Biochemist: What is the target, and where does the binder sit on it?

Structural biologist: It is an ESX-1 secretion-associated protein from Mycobacteriaceae. The site is mostly helical, with aromatic and aliphatic side chains interspersed with charged ones, and includes a short loop. All structures and binding outcomes here are computational estimates, and none has been measured.

Biochemist: The target sequence is MRQSIDIDFPAWDDHASWWETESPRVRERFSIDEAALDGAGKMFGKIGASTVGRSYQEVLAARRDLGVALGRYAEDVAAHIRRSLSEYAETEQDNTRRLSS

The starting design, an 84-residue minibinder with three helices, is SVEKKLKKAKKTVKKLYKAAEKLDKLIKDGDSSEEELLKAAKKILKLRKKLISLTNNNPIAPSINLAAAIPIEEKFLDAAEAAA

Backbone model:
Amino acid sequence: MRQSIDIDFPAWDDHASWWETESPRVRERFSIDEAALDGAGKMFGKIGASTVGRSYQEVLAARRDLGVALGRYAEDVAAHIRRSLSEYAETEQDNTRRLSS
Amino acid sequence: SVEKKLKKAKKTVKKLYKAAEKLDKLIKDGDSSEEELLKAAKKILKLRKKLISLTNNNPIAPSINLAAAIPIEEKFLDAAEAAA
Repeated sequence: MRQSIDIDFPAWDDHASWWETESPRVRERFSIDEAALDGAGKMFGKIGASTVGRSYQEVLAARRDLGVALGRYAEDVAAHIRRSLSEYAETEQDNTRRLSS
Repeated sequence: SVEKKLKKAKKTVKKLYKAAEKLDKLIKDGDSSEEELLKAAKKILKLRKKLISLTNNNPIAPSINLAAAIPIEEKFLDAAEAAA
């Protein structure tokens, strides 16, 4: 009887590590300081005092919010992968003990 | 498969990095045209929608709602089209 291992632990560990590393990076890469956000609104000079100018600033703020949300997503994905690998490893370890004893 | 969706999400995140870098440069340079800024913002919106699609039915996807910003982004697109 073979302990069937269709799970590539190194590959999935690499996936988890990638997402863990990317969480702080994506939060920073989608951040925008307030001076730059204000300046972006002024670049729509003709429409910056109108609904379109304010709507554009909302889109830039939403991009910043995407960075925060995606950072949380990355952390949760990595944590989920690591929990799943840990649970699988415990099951495989238990099966190996039963076959060995 | 879950791994296939995860790999596509990874590629989409990398494309978002490039799009965000381009938009950040356009904002920082101060010489960028309104059209260039809108085009860059639209690309990020399209990539966000793709990422949401890749994550909504993924068993490992977090409960965080990435779709909350879509009404804001659609409101902008409607306003920009009306102004053009």

The first trial is V2Y, at the beginning of helix 1. What happens?

Structural biologist: It is predicted to be tolerated, with no real change in rank. Binder V2 has no consistent partner, whereas tyrosine reaches target W12. Elsewhere, the backbone hydrogen bond between binder F76 and target S55 disappears, perhaps offsetting the new contact. The starting sequence remains the working design.

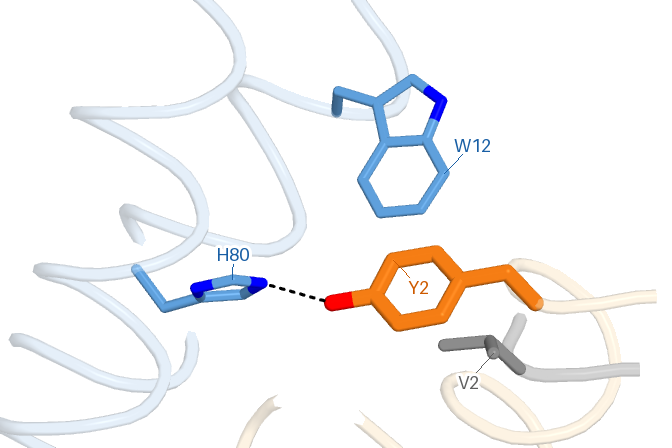
V2Y near target W12 and H80, with the old side chain gray, the new one orange and target residues blue. Throughout, dashed lines are the polar contacts of just the one model drawn; the text counts only contacts that most of the models share.

Biochemist: What about P62L, in the loop between helices 2 and 3?

Structural biologist: It ranks lower and is dropped. The proline rests against target D76, while the leucine variant cannot be placed reliably on the target. Proline restricts the backbone, so it may hold this loop in a useful shape.

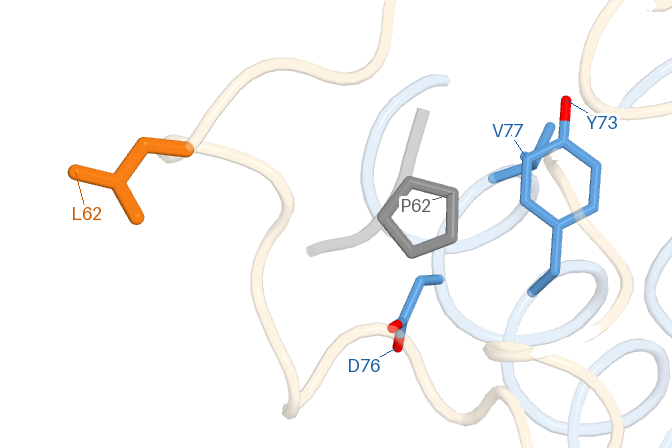
P62L laid onto the earlier design's pose, with target Y73, D76 and V77.

Biochemist: And K10E/I60F/P62E together?

Structural biologist: That is a predicted loss, so none is kept. Binder K10, I60 and P62 originally meet target W18, H80 and D76, respectively, but the variant has no dependable binding geometry. Losing the proline again could be responsible, although the three effects cannot be separated.

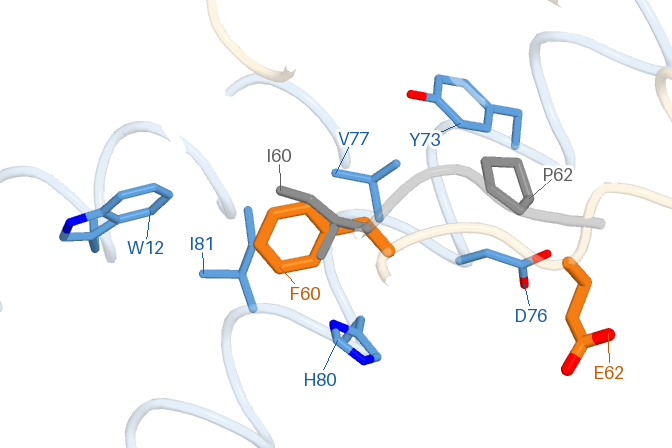
I60F and P62E, with target residues including Y73, D76, V77 and H80.

Biochemist: How does V13I/A20Y/N58Q fare?

Structural biologist: It is expected to enhance affinity and becomes the working design. In helix 1, isoleucine retains valine's contact with target W19 and adds L70, while tyrosine keeps alanine's contact with target F30 and adds R63. In the loop, asparagine only grazes target Y73, but the longer glutamine hydrogen-bonds to it. Extra reach plausibly helps, though no single mutation can take the credit.

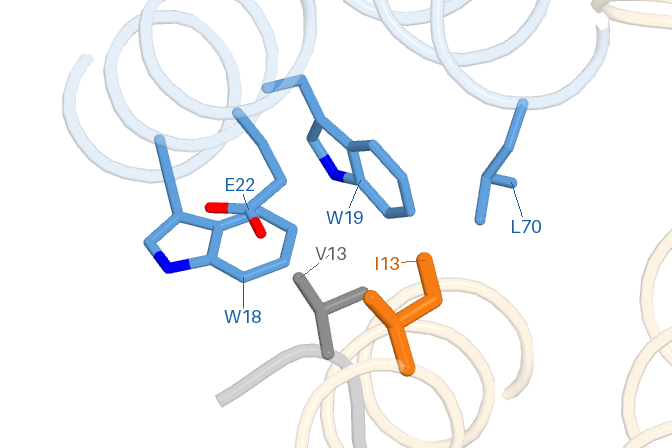
V13I among target W18, W19, E22 and L70.

Biochemist: On that background, what does I27L do, late in helix 1?

Structural biologist: Predicted binding is essentially unchanged, and I27 stays. Both isomers touch target M43 and Y56, and leucine also reaches F44. This hydrophobic patch seems to accept either shape.

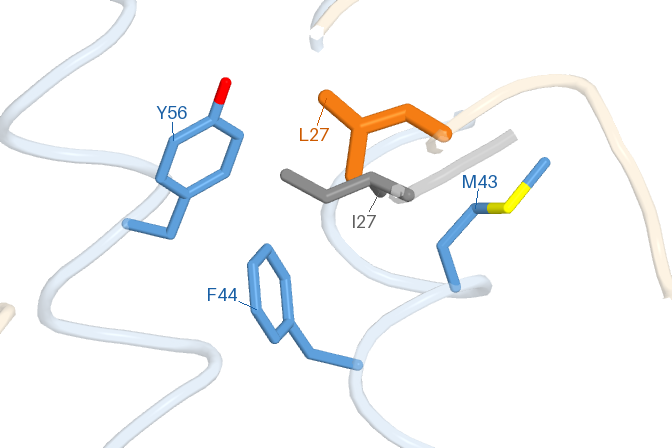
I27L beside target M43, F44 and Y56.

Biochemist: What about E3M, at the other end of that helix?

Structural biologist: Predicted binding is weaker, so it is set aside. Glutamate lies against target W12 and hydrogen-bonds to H15. Methionine touches target A11, W12 and H15 but loses that bond, suggesting that the polar interaction is worth more than the added packing.

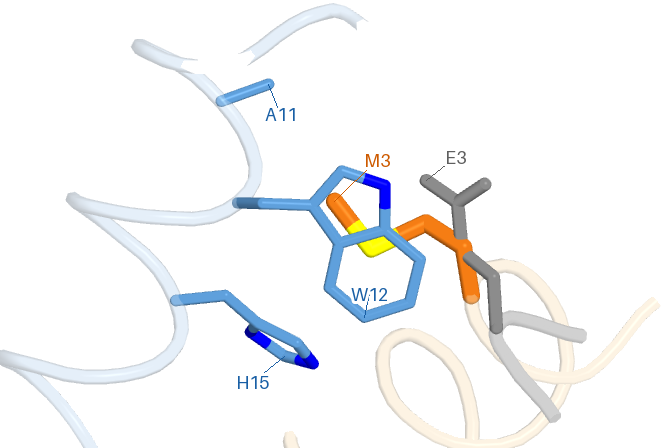
E3M with target A11, W12 and H15.

Biochemist: And E3L?

Structural biologist: It also ranks lower, leaving E3 in place. Leucine contacts target W12 and H15 without the hydrogen bond, and several other helix 1 contacts disappear. Both substitutions point toward a preference for a polar partner beside the histidine.

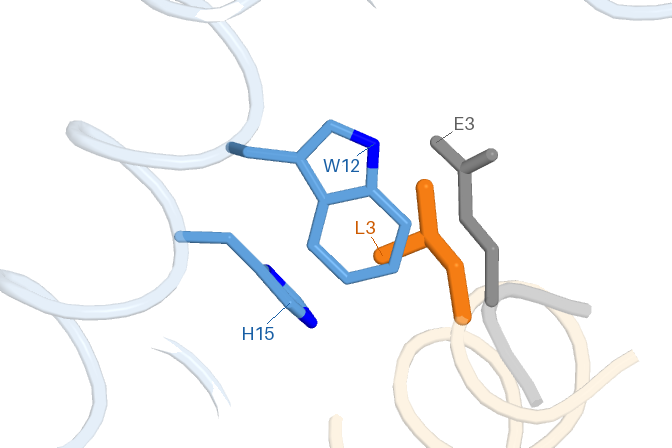
E3L next to target W12 and H15.

Biochemist: What does I13W do in the middle of helix 1?

Structural biologist: It brings a large predicted loss and is discarded. Isoleucine fits against target W19 and L70, whereas tryptophan yields no convincing complex. Its rigid double ring is probably too bulky for that space.

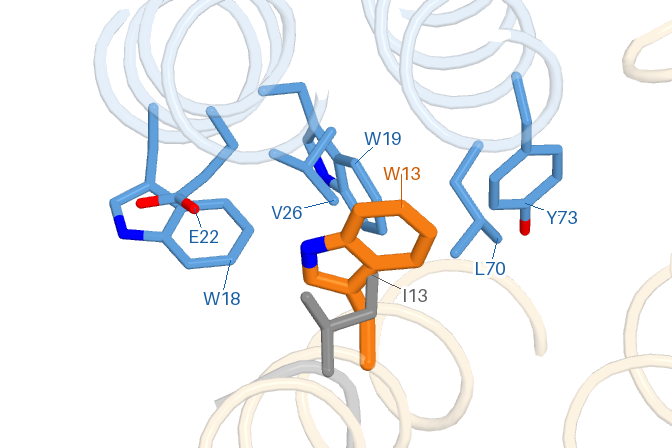
I13W amid target residues including W18, W19, L70 and Y73.

Biochemist: How about the combination K10V/I13W/K75Y?

Structural biologist: It ranks far lower, and the working design stands. Beforehand, binder K10 touches target W18, binder I13 meets target W19 and L70, and binder K75 in helix 3 forms a salt bridge with target E58. The variant's placement is uncertain. Since I13W alone causes a large predicted loss, this says little about the other two mutations.

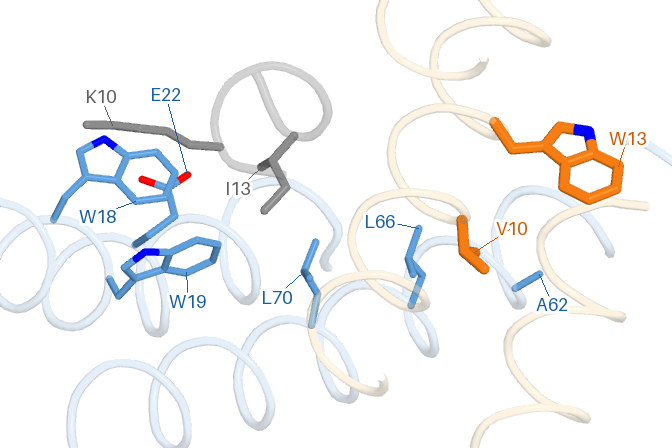
I13W and K10V laid onto the earlier design's pose, with target residues including W18, W19 and L70.

Biochemist: What comes of A80V, near the end of helix 3?

Structural biologist: A predicted gain, which is carried forward. Alanine and valine both merely brush target V52, so the contacts do not explain the improvement.

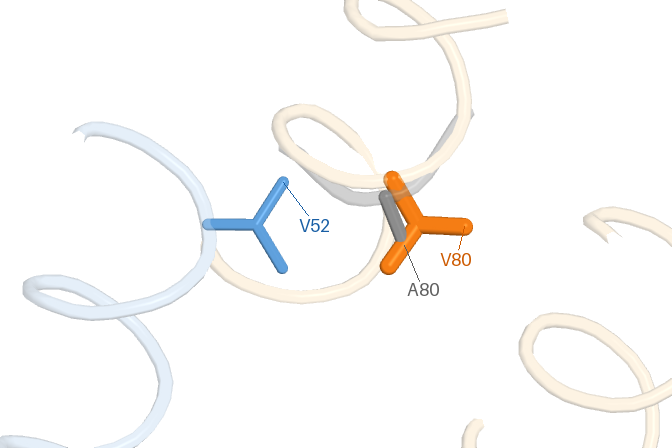
A80V near target V52.

Biochemist: Back in helix 1, how does K10W compare?

Structural biologist: It ranks about level with the working design and is not adopted. Lysine touches target W18, and tryptophan extends that to W19 and E22. Neighboring contacts shift too: binder I13 trades target W19 for F30, and binder Y17 loses its hydrogen bond to target E22. The gains and losses may cancel.

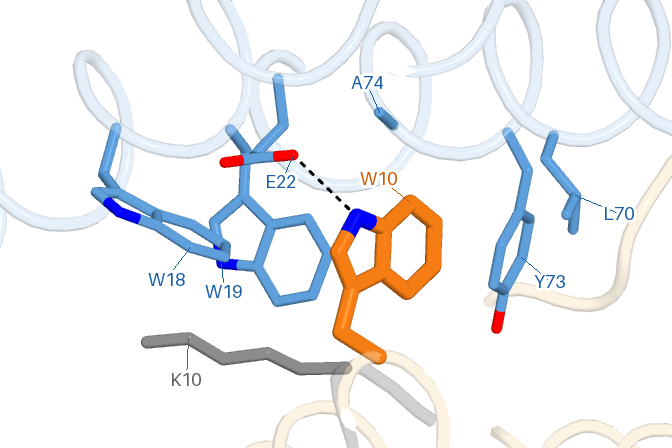
K10W with target residues including W18, W19 and E22.

Biochemist: What about E73D, in helix 3?

Structural biologist: It is predicted to be tolerated without benefit, so E73 stays. Glutamate rests on target V59, which the shorter aspartate hardly reaches. Close packing there appears dispensable, at least while the negative charge remains.

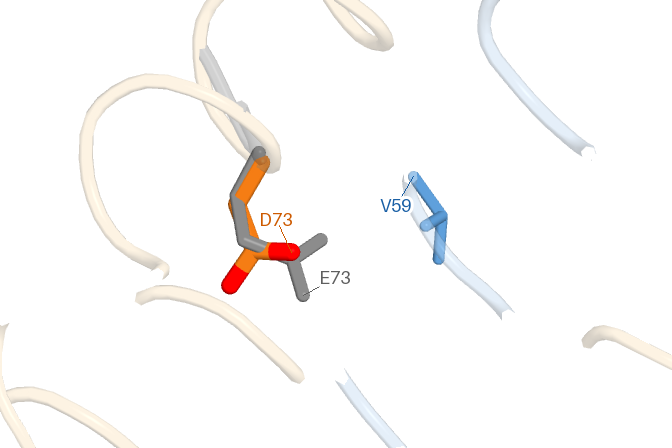
E73D beside target V59.

Biochemist: And E73R?

Structural biologist: That is expected to reduce affinity sharply, and it is rejected. No reliable pose emerges to show what replaces glutamate's contact with target V59. Given that aspartate is accepted, the reversed charge or greater size is the likely problem.

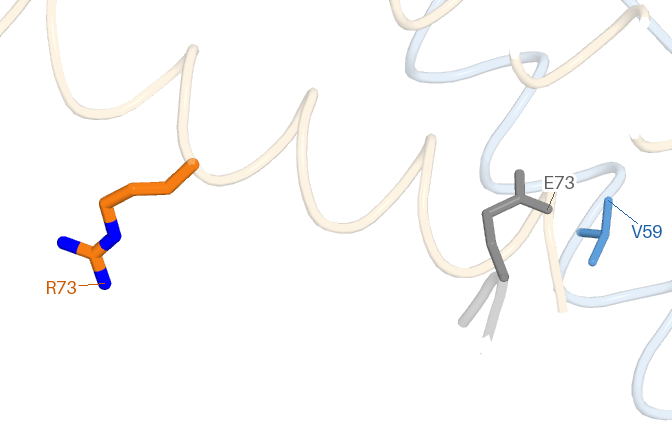
E73R laid onto the earlier design's pose, with target V59.

Biochemist: What happens with K10I?

Structural biologist: Predicted binding is much the same, and lysine is retained. Isoleucine keeps the contact with target W18 and adds W19, while binder E3 and Y17 lose their hydrogen bonds to target H15 and E22. As with tryptophan, more hydrophobic contact here seems to come at a cost nearby.

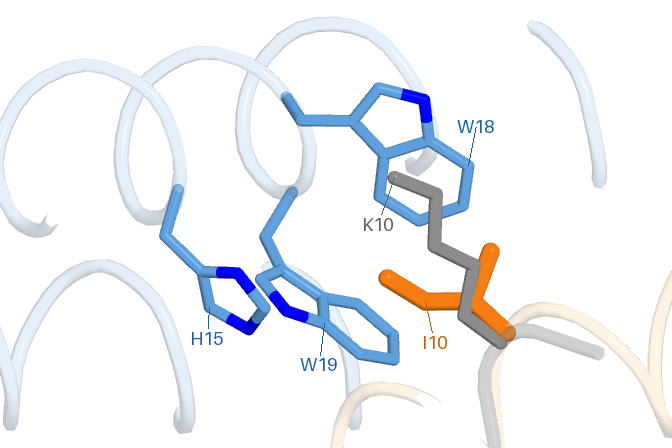
K10I alongside target H15, W18 and W19.

Biochemist: How does Y17W do, further along helix 1?

Structural biologist: It is predicted to be advantageous and joins the working design. Tyrosine hydrogen-bonds to target E22 and lies against E22, V26, R29 and F30. Tryptophan keeps target R29 and F30, gives up the others and reaches R63. Binder L16 and Y20 also gain contact with target L66, although binder D24 loses its salt bridge to target R63. A broad indole ring suits phenylalanine and arginine neighbors, which may outweigh the lost polar interactions.

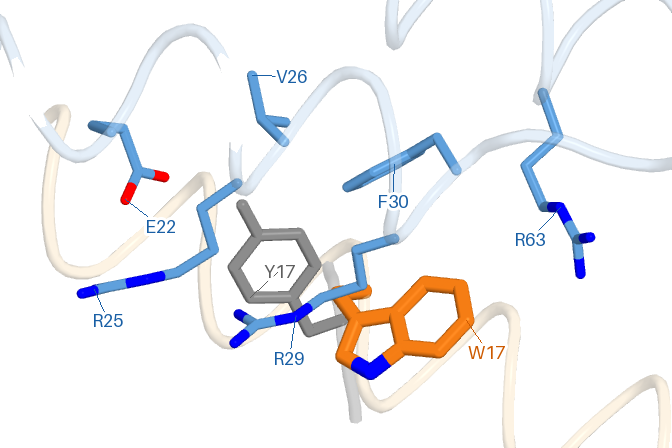
Y17W with target residues including E22, V26, R29, F30 and R63.

Biochemist: And N65E, in the loop before helix 3?

Structural biologist: It ranks lower, so asparagine stays. Binder N65 has no persistent target contact, while glutamate touches target A69. The loop's other contacts rearrange, with binder I60 leaving target H80 and binder A61 leaving target Y73. That shift may cost more than the new contacts supply.

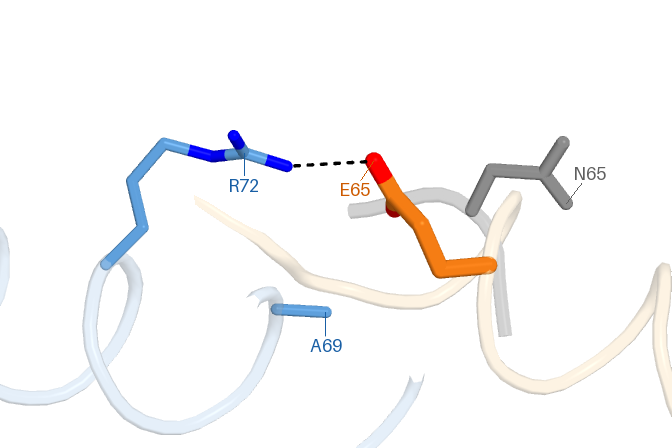
N65E near target A69 and R72.

Biochemist: Which design is best overall?

Structural biologist: The one carrying V13I/Y17W/A20Y/N58Q/A80V. It ranks far higher than the start, and its interface is predicted with confidence. Its sequence is SVEKKLKKAKKTIKKLWKAYEKLDKLIKDGDSSEEELLKAAKKILKLRKKLISLTNNQPIAPSINLAAAIPIEEKFLDAVEAAA

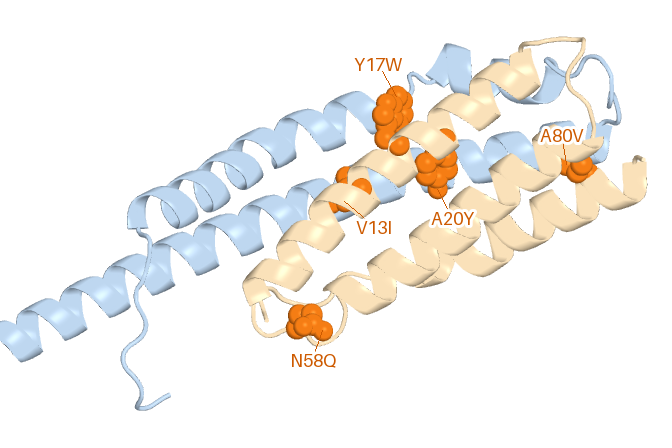
The whole final complex, with the target pale blue, the binder pale orange and side chains that differ from the start as orange spheres.

Biochemist: So what does this target want from a binder?

Structural biologist: The predictions favor a hydrophobic face on helix 1 with carefully sized side chains. That means isoleucine at binder position 13 against target W19 and L70, and aromatics at binder positions 17 and 20 against target F30 and R63. Of these, only W17 shows a gain on its own, since I13 and Y20 arrive together with Q58. Binder position 3 does best with glutamate, which can hydrogen-bond to target H15.

In the loop, the predictions favor keeping binder P62 against target D76, along with binder N65. On helix 3, binder I72 and F76 cover the target surface around S55 to V59, position 73 suits an acidic residue, and valine is preferred to alanine at 80 for unclear reasons. Binder positions 10 and 27 accept the hydrophobic replacements tried singly, without benefit.

The changes to avoid in the binder are tryptophan at 13, arginine at 73, methionine or leucine at 3, glutamate at 65 and replacement of the loop proline at 62.